Engineer: The target is the nickel superoxide dismutase from Chloroflexota, possibly a single domain of it. Its sequence is: MFNPIGWTKPEIAQAHCDIPCGIYDPVSAKIAAQTVQKMVLRMQALERPGDGDAAGFADYANKIARYVEVKEQHAETCKHELAVLWADYGWPNTPAGFDVHATFNSAIKLAGQCKQNVDMAKCEELVSACDAIAAAFWATKGETYSDPHSAARYGS
The starting binder, a 63-residue minibinder, is: NQDEFLQQVMRATRAIRRFLRRHGYYDYDYDYYYDDDYWLTPRGRRLFRRLVTIAVLRIAANQ

The predicted pose of the binder on its target:
């Protein structure tokens, strides 16, 4: 559990409050975004039962409701992980051309849209935004970003 | 059409979310970053699942 805005320096153990960061890694936001993407894939692939199949529709409705719940949870998790990184990392040595405020605001809006819709294109945009943020994040540390296991996580 | 059906489900889900928020099933005031505490109480999560299930069935019956 992250608590980035709730930390206060003067009233909490000074080492914990005076440490400006825990471990920061954009991959947590990306994994949440990919979970949303997976739920959309599952919702779109699940076959509706034929007309008059009451038992089949009960089973279908339970699955859809579960996929929606997981999608809602992880879209919110994605927003939370992005907000923590945006508010608390401080963004030292920001790469030229990377507008921190605009990029994070747009990514959080994308996560909200993915929460409220079944839209694979929006999910792909969100995952791409997470990759752009991750590339910029690691660039602030002098590192080159890659995520070679991304497709395997999504379930290729 | 599957796309239309799922969009109707998501519209109903948004209405359900507003209802649950209005009736205090969100733990918004105490936590910023805890999954369960941030968006729905445990009772709210059970009710959300039930209400979405009902919405799916009702939308299907109207098609």
């Amino acid at each position: 559990m992250f608590n980035p805005i709730g930390w206060t320096k003067p009233e909490i153990a000074q080492a914990h409050c005076d440490i400006p960061c825990g471990i920061y890694d954009p991959v947590s936001a990306k994994i949440a975004a990919q979970t949303v993407q997976k739920m959309v894939l599952r919702m779109q692939a699940l076959e509706r039962p034929g007309d008059g199949d009451a038992a089949g529709f009960a089973d279908y409705a339970n699955k859809i409701a579960r996929y929606v719940e997981v999608k809602e949870q992880h879209a919110e998790t994605c927003k939370h992980e992005l907000a923590v990184l945006w508010a608390d990392y401080g963004w030292p040595n920001t790469p030229a051309g990377f507008d921190v405020h605009a990029t994070f605001n747009s990514a959080i809006k994308l996560a909200g849209q993915c929460k409220q819709n079944v839209d694979m294109a929006k999910c792909e945009e969100l995952v791409s935004a997470c990759d752009a943020i991750a590339a910029a994040f690691w660039a602030t540390k002098g590192e080159t970003y890659s995520d070679p296991h991304s497709a395997a996580r999504y379930g290729s | 059409n599957q796309d239309e059906f799922l969009q109707q489900v998501m519209r109903a889900t948004r209405a359900i979310r507003r209802f649950l928020r209005r009736h205090g099933y969100y733990d918004y005031d105490y936590d910023y970053y805890y999954d369960d505490d941030y968006w729905l109480t445990p009772r709210g999560r059970r009710l959300f699942r039930r209400l979405v299930t009902i919405a799916v069935l009702r939308i299907a019956a109207n098609q």
Every structure and every verdict on binding here is computed, and none has been measured. First candidate: L6I in helix 1 with Y34N in the loop between the helices. Is complex formation with the target predicted to be favoured or disfavoured by the pair?

Analyst: Disfavoured, by prediction, so the starting design remains the best design so far. L6 rests against the target's M43, Q44 and V118. I6 keeps M43 and V118 but loses Q44. Leucine and isoleucine are equally greasy, so the difference is probably one of shape. Position 34 has no steady target contact before or after. The pose also shifts, and M10 loses the target's K71, so the drop can't be assigned to L6I alone.

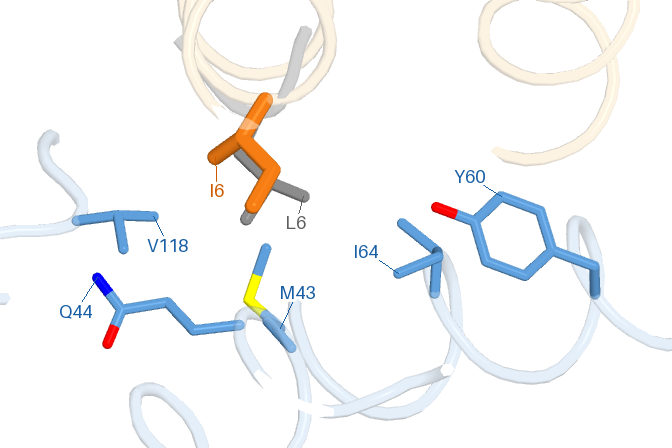
Close-up of L6I, with the old side chain in gray, the new one in orange and the target's M43, Q44, Y60, I64 and V118 in blue. Only one of the repeated predictions is pictured each time, with dashes for its possible hydrogen bonds; the discussion ignores those that don't recur across predictions.

Engineer: Next, three substitutions on that same design: Q2M at the start of helix 1, Y34F in the loop and V56L in helix 2. Is this candidate predicted to be an improvement on the running best?

Analyst: No, a step backward in the predictions, and none of the three is kept. The side chain of Q2 hydrogen-bonds to the backbone of the target's M43. M2 can't replace that bond and only grazes L46, R48 and Y60. F34 does gain contacts, with K79, H80 and A83, while L56 trades Y60 for A65 and still touches A61 and I64. The likeliest cost is the polar bond lost at position 2, but the three changes come together and the pose moves, so that stays a guess.

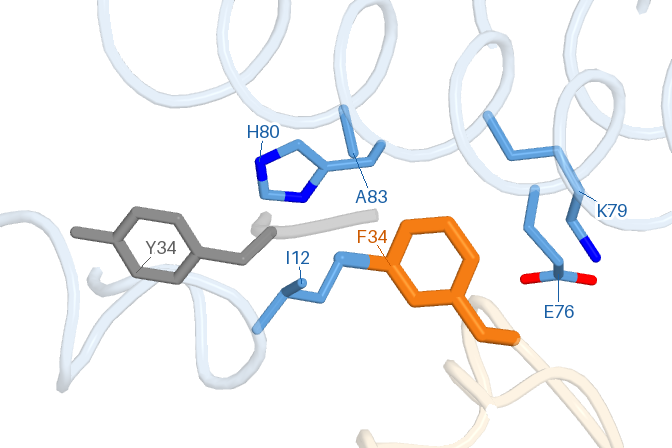
Close-up of Y34F, with the old binder laid onto the new pose and the target's I12, E76, K79, H80 and A83 drawn.

Engineer: Now a single substitution, Y38A, late in the loop. Does it raise, lower or preserve predicted binding to the target?

Analyst: It preserves it, as far as the model can tell. With no gain, Y38 stays in the best design so far. In this pose Y38 only brushes the target's E76, and A38 has no steady contact at all. A large aromatic ring is removed at little predicted cost, presumably because it was doing little against the target.

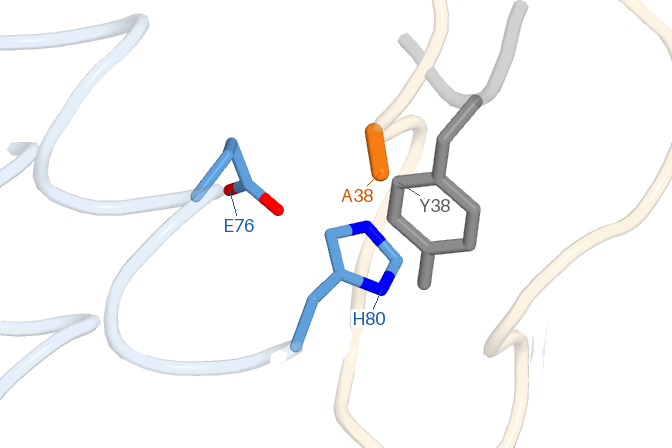
Close-up of Y38A, with the old binder laid onto the new pose and the target's E76 and H80 drawn.

Engineer: Another single one: R49W, in helix 2. Indicate whether it raises, lowers or preserves predicted binding.

Analyst: Lowers it, in the model, so R49 stays. R49 forms a salt bridge with the target's E69, although it also sits near R66, a like charge. W49 hydrogen-bonds to N62 and lies against R66, but it has no charge to offer E69. Losing that charge pairing is the probable reason, even though the arginine's surroundings are not ideal.

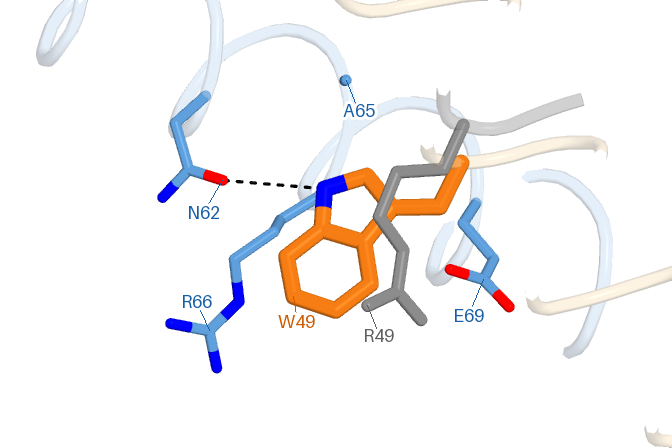
Close-up of R49W, with the target's N62, A65, R66 and E69 drawn.

Engineer: Back to the loop, with Y33F and D35G together. In the computational model, does the pair tighten or loosen the complex?

Analyst: Neither; the modelled complex comes out about as strong as before, and the pair is not carried forward. Y33 lies against F2, N3 and P4 of the target, whereas F33 turns up against A83 and W86. Position 35 has no steady contact either way. The ring at 33 seems able to find a nonpolar resting place without its hydroxyl, which would fit the level result.

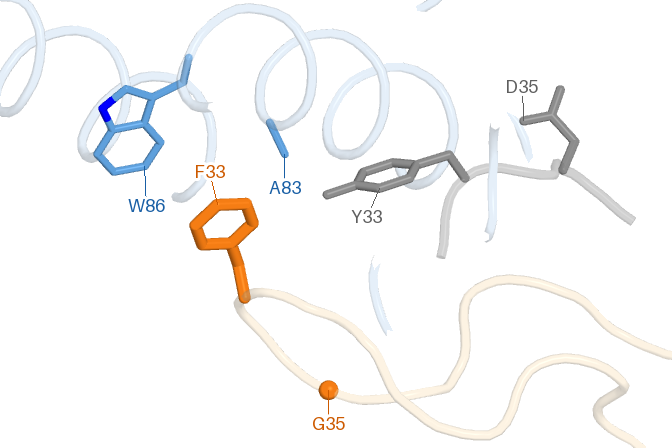
Close-up of Y33F and D35G, with the old binder laid onto the new pose and the target's A83 and W86 drawn.

Engineer: Three at once: L6I and R14K in helix 1, and R45D in helix 2. Would they be expected to disrupt binding to the target?

Analyst: Yes, predicted binding is weakened, and the best design so far is unchanged. I6 keeps M43 and V118 and adds I64, but again misses Q44. R14 bonds through its side chain to the backbone of Q116 and packs on that residue; K14 still packs there but bonds to N117 instead. R45 barely reaches the target's E69 and Q73, and D45 reaches neither. An acidic side chain near E69 is a poor match in charge, which may contribute. The candidate does gain a salt bridge from D3 to R48, yet it loses the bond from Q2 to M43, and no single change can be blamed.

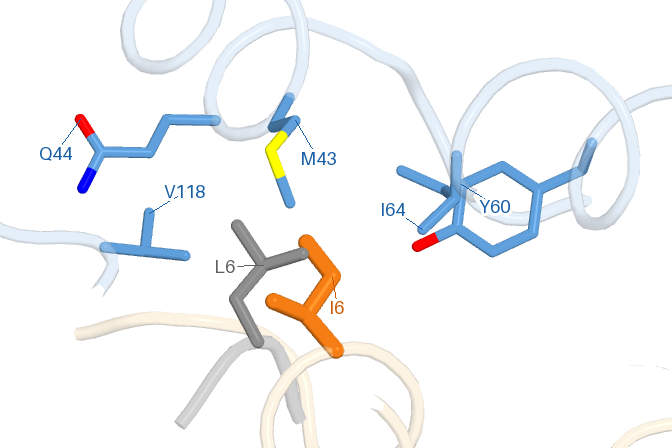
Close-up of L6I in this triple substitution, with the target's M43, Q44, Y60, I64 and V118 drawn.

Engineer: Two neighbours in helix 1 now, F5M and L6I. Is complex formation predicted to be favoured or disfavoured?

Analyst: Disfavoured, according to the model, so both original residues stay. F5 packs on R48 and Y60 of the target, and M5 keeps only Y60. I6 is left with V118 alone, having lost both M43 and Q44. At the far end of the binder, Q63 also loses its hydrogen bond to R48. The thinner nonpolar packing at the start of helix 1 is a reasonable explanation, though the two substitutions can't be separated.

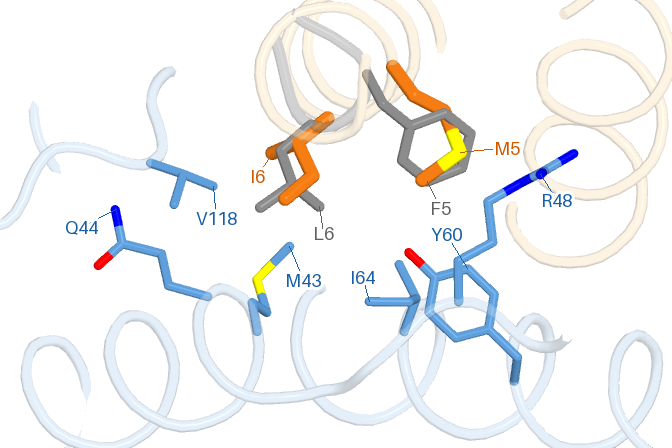
Close-up of F5M and L6I, with the target's M43, Q44, R48, Y60, I64 and V118 drawn.

Engineer: Then Q63S, at the very end of the chain. Is this variant predicted to be an improvement on the running best?

Analyst: No, roughly equal by prediction, so Q63 is retained. Q63 hydrogen-bonds to the target's R48, and S63 does the same. Both side chains are polar and uncharged, so the shorter one apparently still serves. The pose shifts a little and Y34 picks up A83, without a predicted gain.

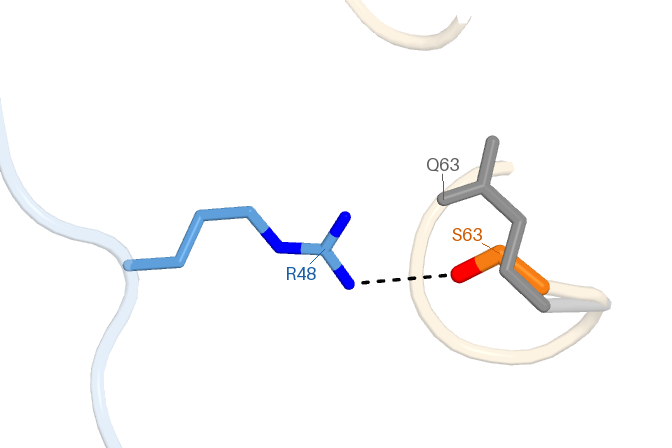
Close-up of Q63S, with the target's R48 drawn.

Engineer: F5W in helix 1 with L57I in helix 2. Does the pair raise, lower or preserve predicted binding?

Analyst: It lowers it, and by a large margin in the predictions; neither is kept. W5 holds on to R48 and Y60 and adds F57, so the contacts at position 5 look richer, not poorer. At 57, leucine packs on F57 and A61, while isoleucine only skims A61. The bond from Q63 to R48 disappears as well. Tryptophan's extra bulk may be hard to fit here, but the contacts alone don't account for so large a fall, and the pair doesn't show which change matters more.

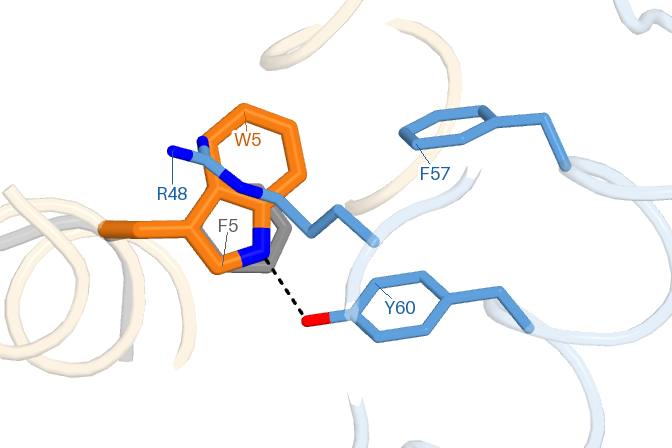
Close-up of F5W, with the target's R48, F57 and Y60 drawn.

Engineer: D35H in the loop and R45N in helix 2. Indicate whether they raise, lower or preserve predicted binding.

Analyst: They preserve it, in the model's estimate, and the best design so far stands. H35 just touches M1 of the target, where D35 had no steady contact. R45 is only loosely near E69 and Q73, while N45 makes a hydrogen bond to Q73. Elsewhere Y33 gains A87 and M10 loses Q116. Asparagine is polar enough to suit Q73, which may be why giving up the arginine costs nothing visible here.

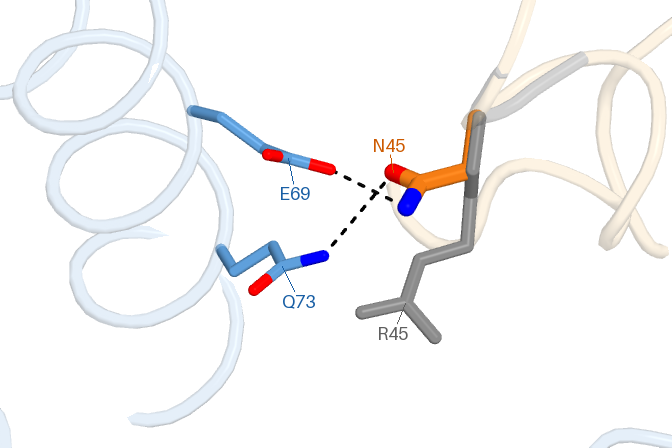
Close-up of R45N, with the target's E69 and Q73 drawn.

Engineer: R14K in helix 1, with R49W and A60P in helix 2. Does the model show this trio tightening or loosening the complex?

Analyst: It loosens the modelled complex, so all three are dropped. K14 still packs on Q116 but loses the hydrogen bond to its backbone. W49 lies on A65 and R66 and again gives up the salt bridge with E69, as it did when tried alone. A60 packs on F57; P60 loses that contact, though its backbone now bonds to R48. Proline generally fits poorly inside a helix, which may add to the damage, but the trio doesn't reveal how much each part costs.

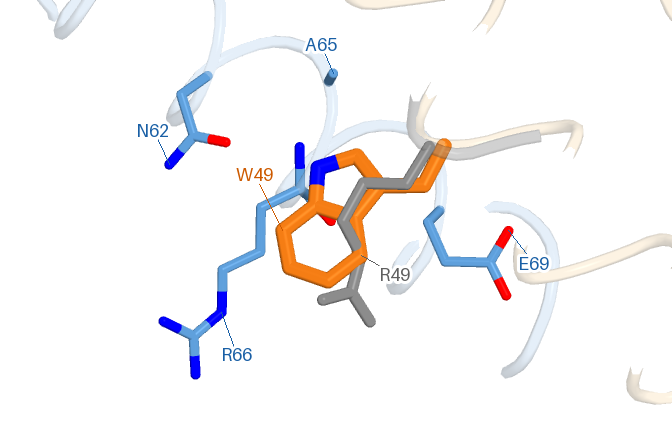
Close-up of R49W in this triple substitution, with the target's N62, A65, R66 and E69 drawn.

Engineer: Y33Q in the loop and V52F in helix 2. Would the two be expected to disrupt binding?

Analyst: Yes, the predicted disruption is large, and the best design so far is still the starting one. Q33 has no steady target contact, so everything Y33 had with F2, N3 and P4 is gone. F52 keeps A65 and adds V68, but F48 loses E69 and T53 loses A61. A new salt bridge from D37 to K115 doesn't compensate. Swapping an aromatic ring for a polar chain at 33 is one plausible cause and crowding from the larger F52 is another; the data don't choose between them.

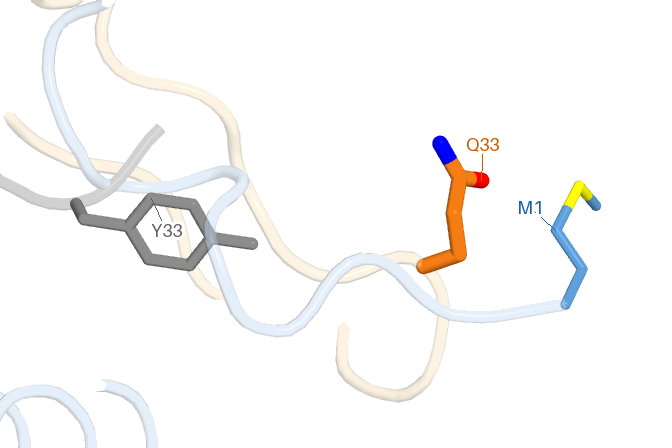
Close-up of Y33Q, with the old binder laid onto the new pose and the target's M1 drawn.

Engineer: D3Q near the start of helix 1, and T53A in helix 2. Is complex formation predicted to be favoured or disfavoured?

Analyst: Favoured, by prediction, and both substitutions are carried forward in a new best design so far. D3 has no steady target contact. Q3 hydrogen-bonds through its side chain to Q44 and to the backbone of V118. A53 still packs on A61, just as T53 did. Around them, Q2 moves its bond from the backbone of M43 to that of Q44, Q7 gains a bond to N117, and R14 loses its bond to the backbone of Q116. The uncharged, polar Q3 probably suits this stretch better than an acid, although T53A may share the credit.

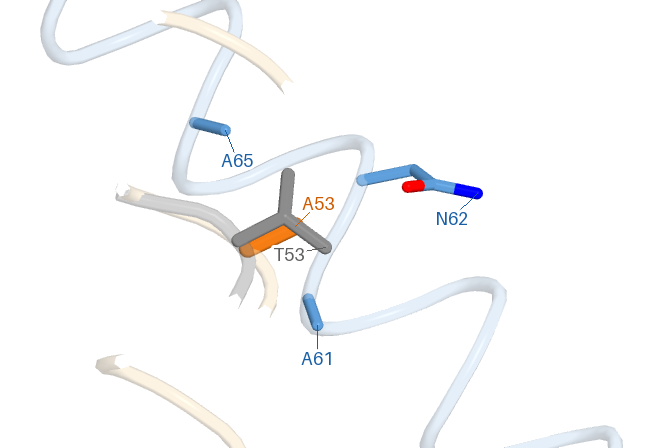
Close-up of T53A, with the target's A61, N62 and A65 drawn.

Engineer: On that new best, T13A in helix 1, D31Y in the loop and R43E at the start of helix 2. Is the candidate predicted to improve on it?

Analyst: Yes, an improvement in the predictions, and all three are carried forward. T13 packs on V68 of the target, and A13 only brushes V68 and E72. D31 hardly meets H80, while Y31 packs on H16. Position 43 touches nothing on the target before or after. The one clear local gain is the aromatic ring at 31, so it is the natural suspect, but no variant isolates it, and D29 loses K9 as the pose shifts.

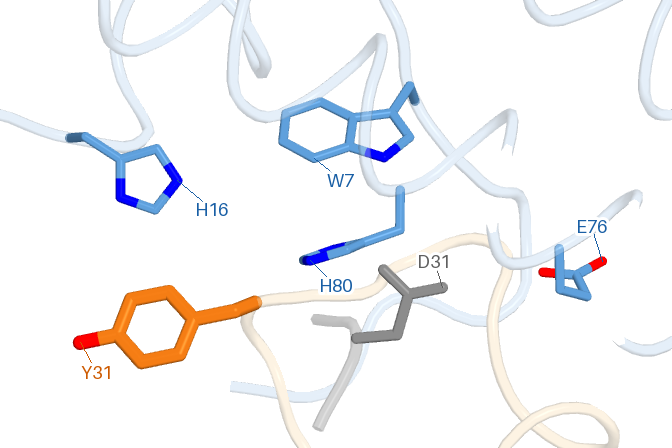
Close-up of D31Y, with the target's W7, H16, E76 and H80 drawn.

Engineer: A single change on top of those: Y26D, early in the loop. Does it raise, lower or preserve predicted binding?

Analyst: It raises it, in the model, and D26 joins the best design so far. Neither Y26 nor D26 has a steady contact with the target, so direct contact doesn't explain the gain. The changes appear further along: the backbone of Y38 bonds to K115, and W39 adds E69 and E72. Y31 leaves H16 and Y34 leaves I108. The loop may settle better with a small charged residue at 26, but that is only an inference.

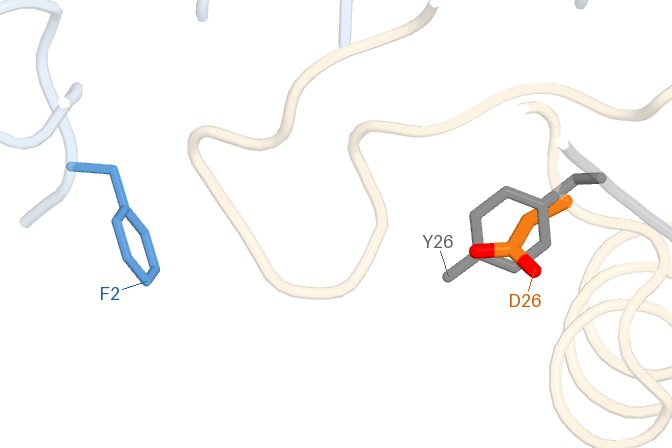
Close-up of Y26D, with the target's F2 drawn.

Engineer: Now A13M in helix 1 with Y31E and Y34R in the loop. Indicate whether they raise, lower or preserve predicted binding.

Analyst: They lower it, with a large predicted drop, and none is kept. M13 actually packs on V68 and E72, which A13 merely touches. In the loop, Y31 packs on A83 and Y34 lightly meets N105 and K109, but E31 and R34 have no steady contact. Q7 also loses N117 and the backbone of V118, while R14 and R17 gain bonds to Q116. Replacing two aromatic rings with charged chains is the likeliest harm, though the three changes aren't separated.

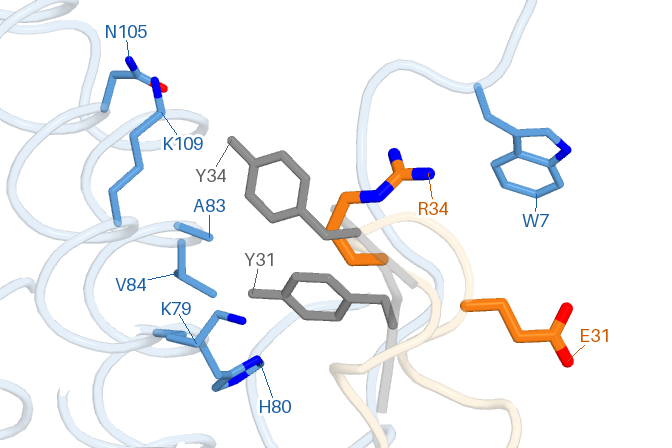
Close-up of Y31E and Y34R, with the target's W7, K79, H80, A83, V84, N105 and K109 drawn.

Engineer: And Q3M, by itself, in helix 1. In the computational model, does it tighten or loosen the complex?

Analyst: It loosens the modelled complex, so Q3 stays. The side chain of Q3 bonds to the backbone of V118, and M3 has no steady contact. Methionine can't make that kind of hydrogen bond, which is the simplest explanation. The bond from Q7 to N117, the packing of D37 on K79 and the backbone bond from Y38 to K115 go too.

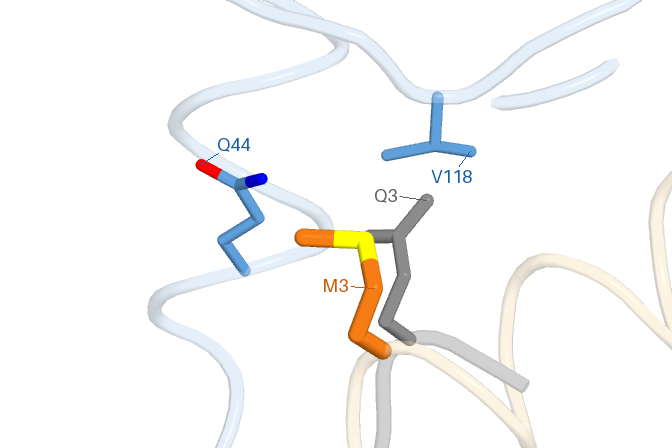
Close-up of Q3M, with the target's Q44 and V118 drawn.

Engineer: Which design ends up as the overall best, then?

Analyst: The one with D3Q, T13A, Y26D, D31Y, R43E and T53A, predicted to be far better than the start. Its sequence is: NQQEFLQQVMRAARAIRRFLRRHGYDDYDYYYYYDDDYWLTPEGRRLFRRLVAIAVLRIAANQ

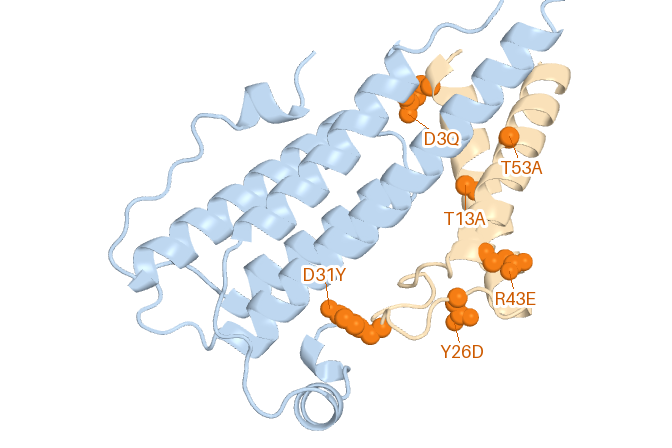
The whole final complex, with the target in pale blue, the binder in pale orange and the side chains that differ from the start as orange spheres.

Engineer: What does this target want from a binder?

Analyst: The predictions favor polar, uncharged side chains at the start of helix 1, where Q2, Q3 and Q7 bond to the target's Q44, N117 and V118. Q3 has the firmest support, since methionine there does worse on its own. Next to them, F5 and L6 supply nonpolar packing on M43, Q44, Y60 and V118. Methionine or tryptophan at 5, and isoleucine at 6, appear only in losing candidates, though always with other changes.

In helix 2, keep R49 for its salt bridge with E69; tryptophan does worse there alone. R45 also pairs with E69 in the final design, but asparagine looked tolerable earlier. V52, A53, V56 and L57 form a compact nonpolar strip against F57, Y60, A61, I64 and A65. Larger or reshaped side chains at 52, 56 and 57 occur only in losing combinations, as does proline at 60.

In the loop, aromatic rings look useful at 31, 33 and 34, and W39 lies along E69, E72, Q73 and E76. Avoid putting charge at 31 and 34 together. Position 33 accepts phenylalanine, whereas glutamine there belongs to a badly losing pair. Opposite charges also help to place the binder: R17 faces E72, and D37 faces K79.

Finally, more contact isn't always better. F5W and A13M both gain contacts within candidates that fall far behind, while Y26D helps without touching the target at all.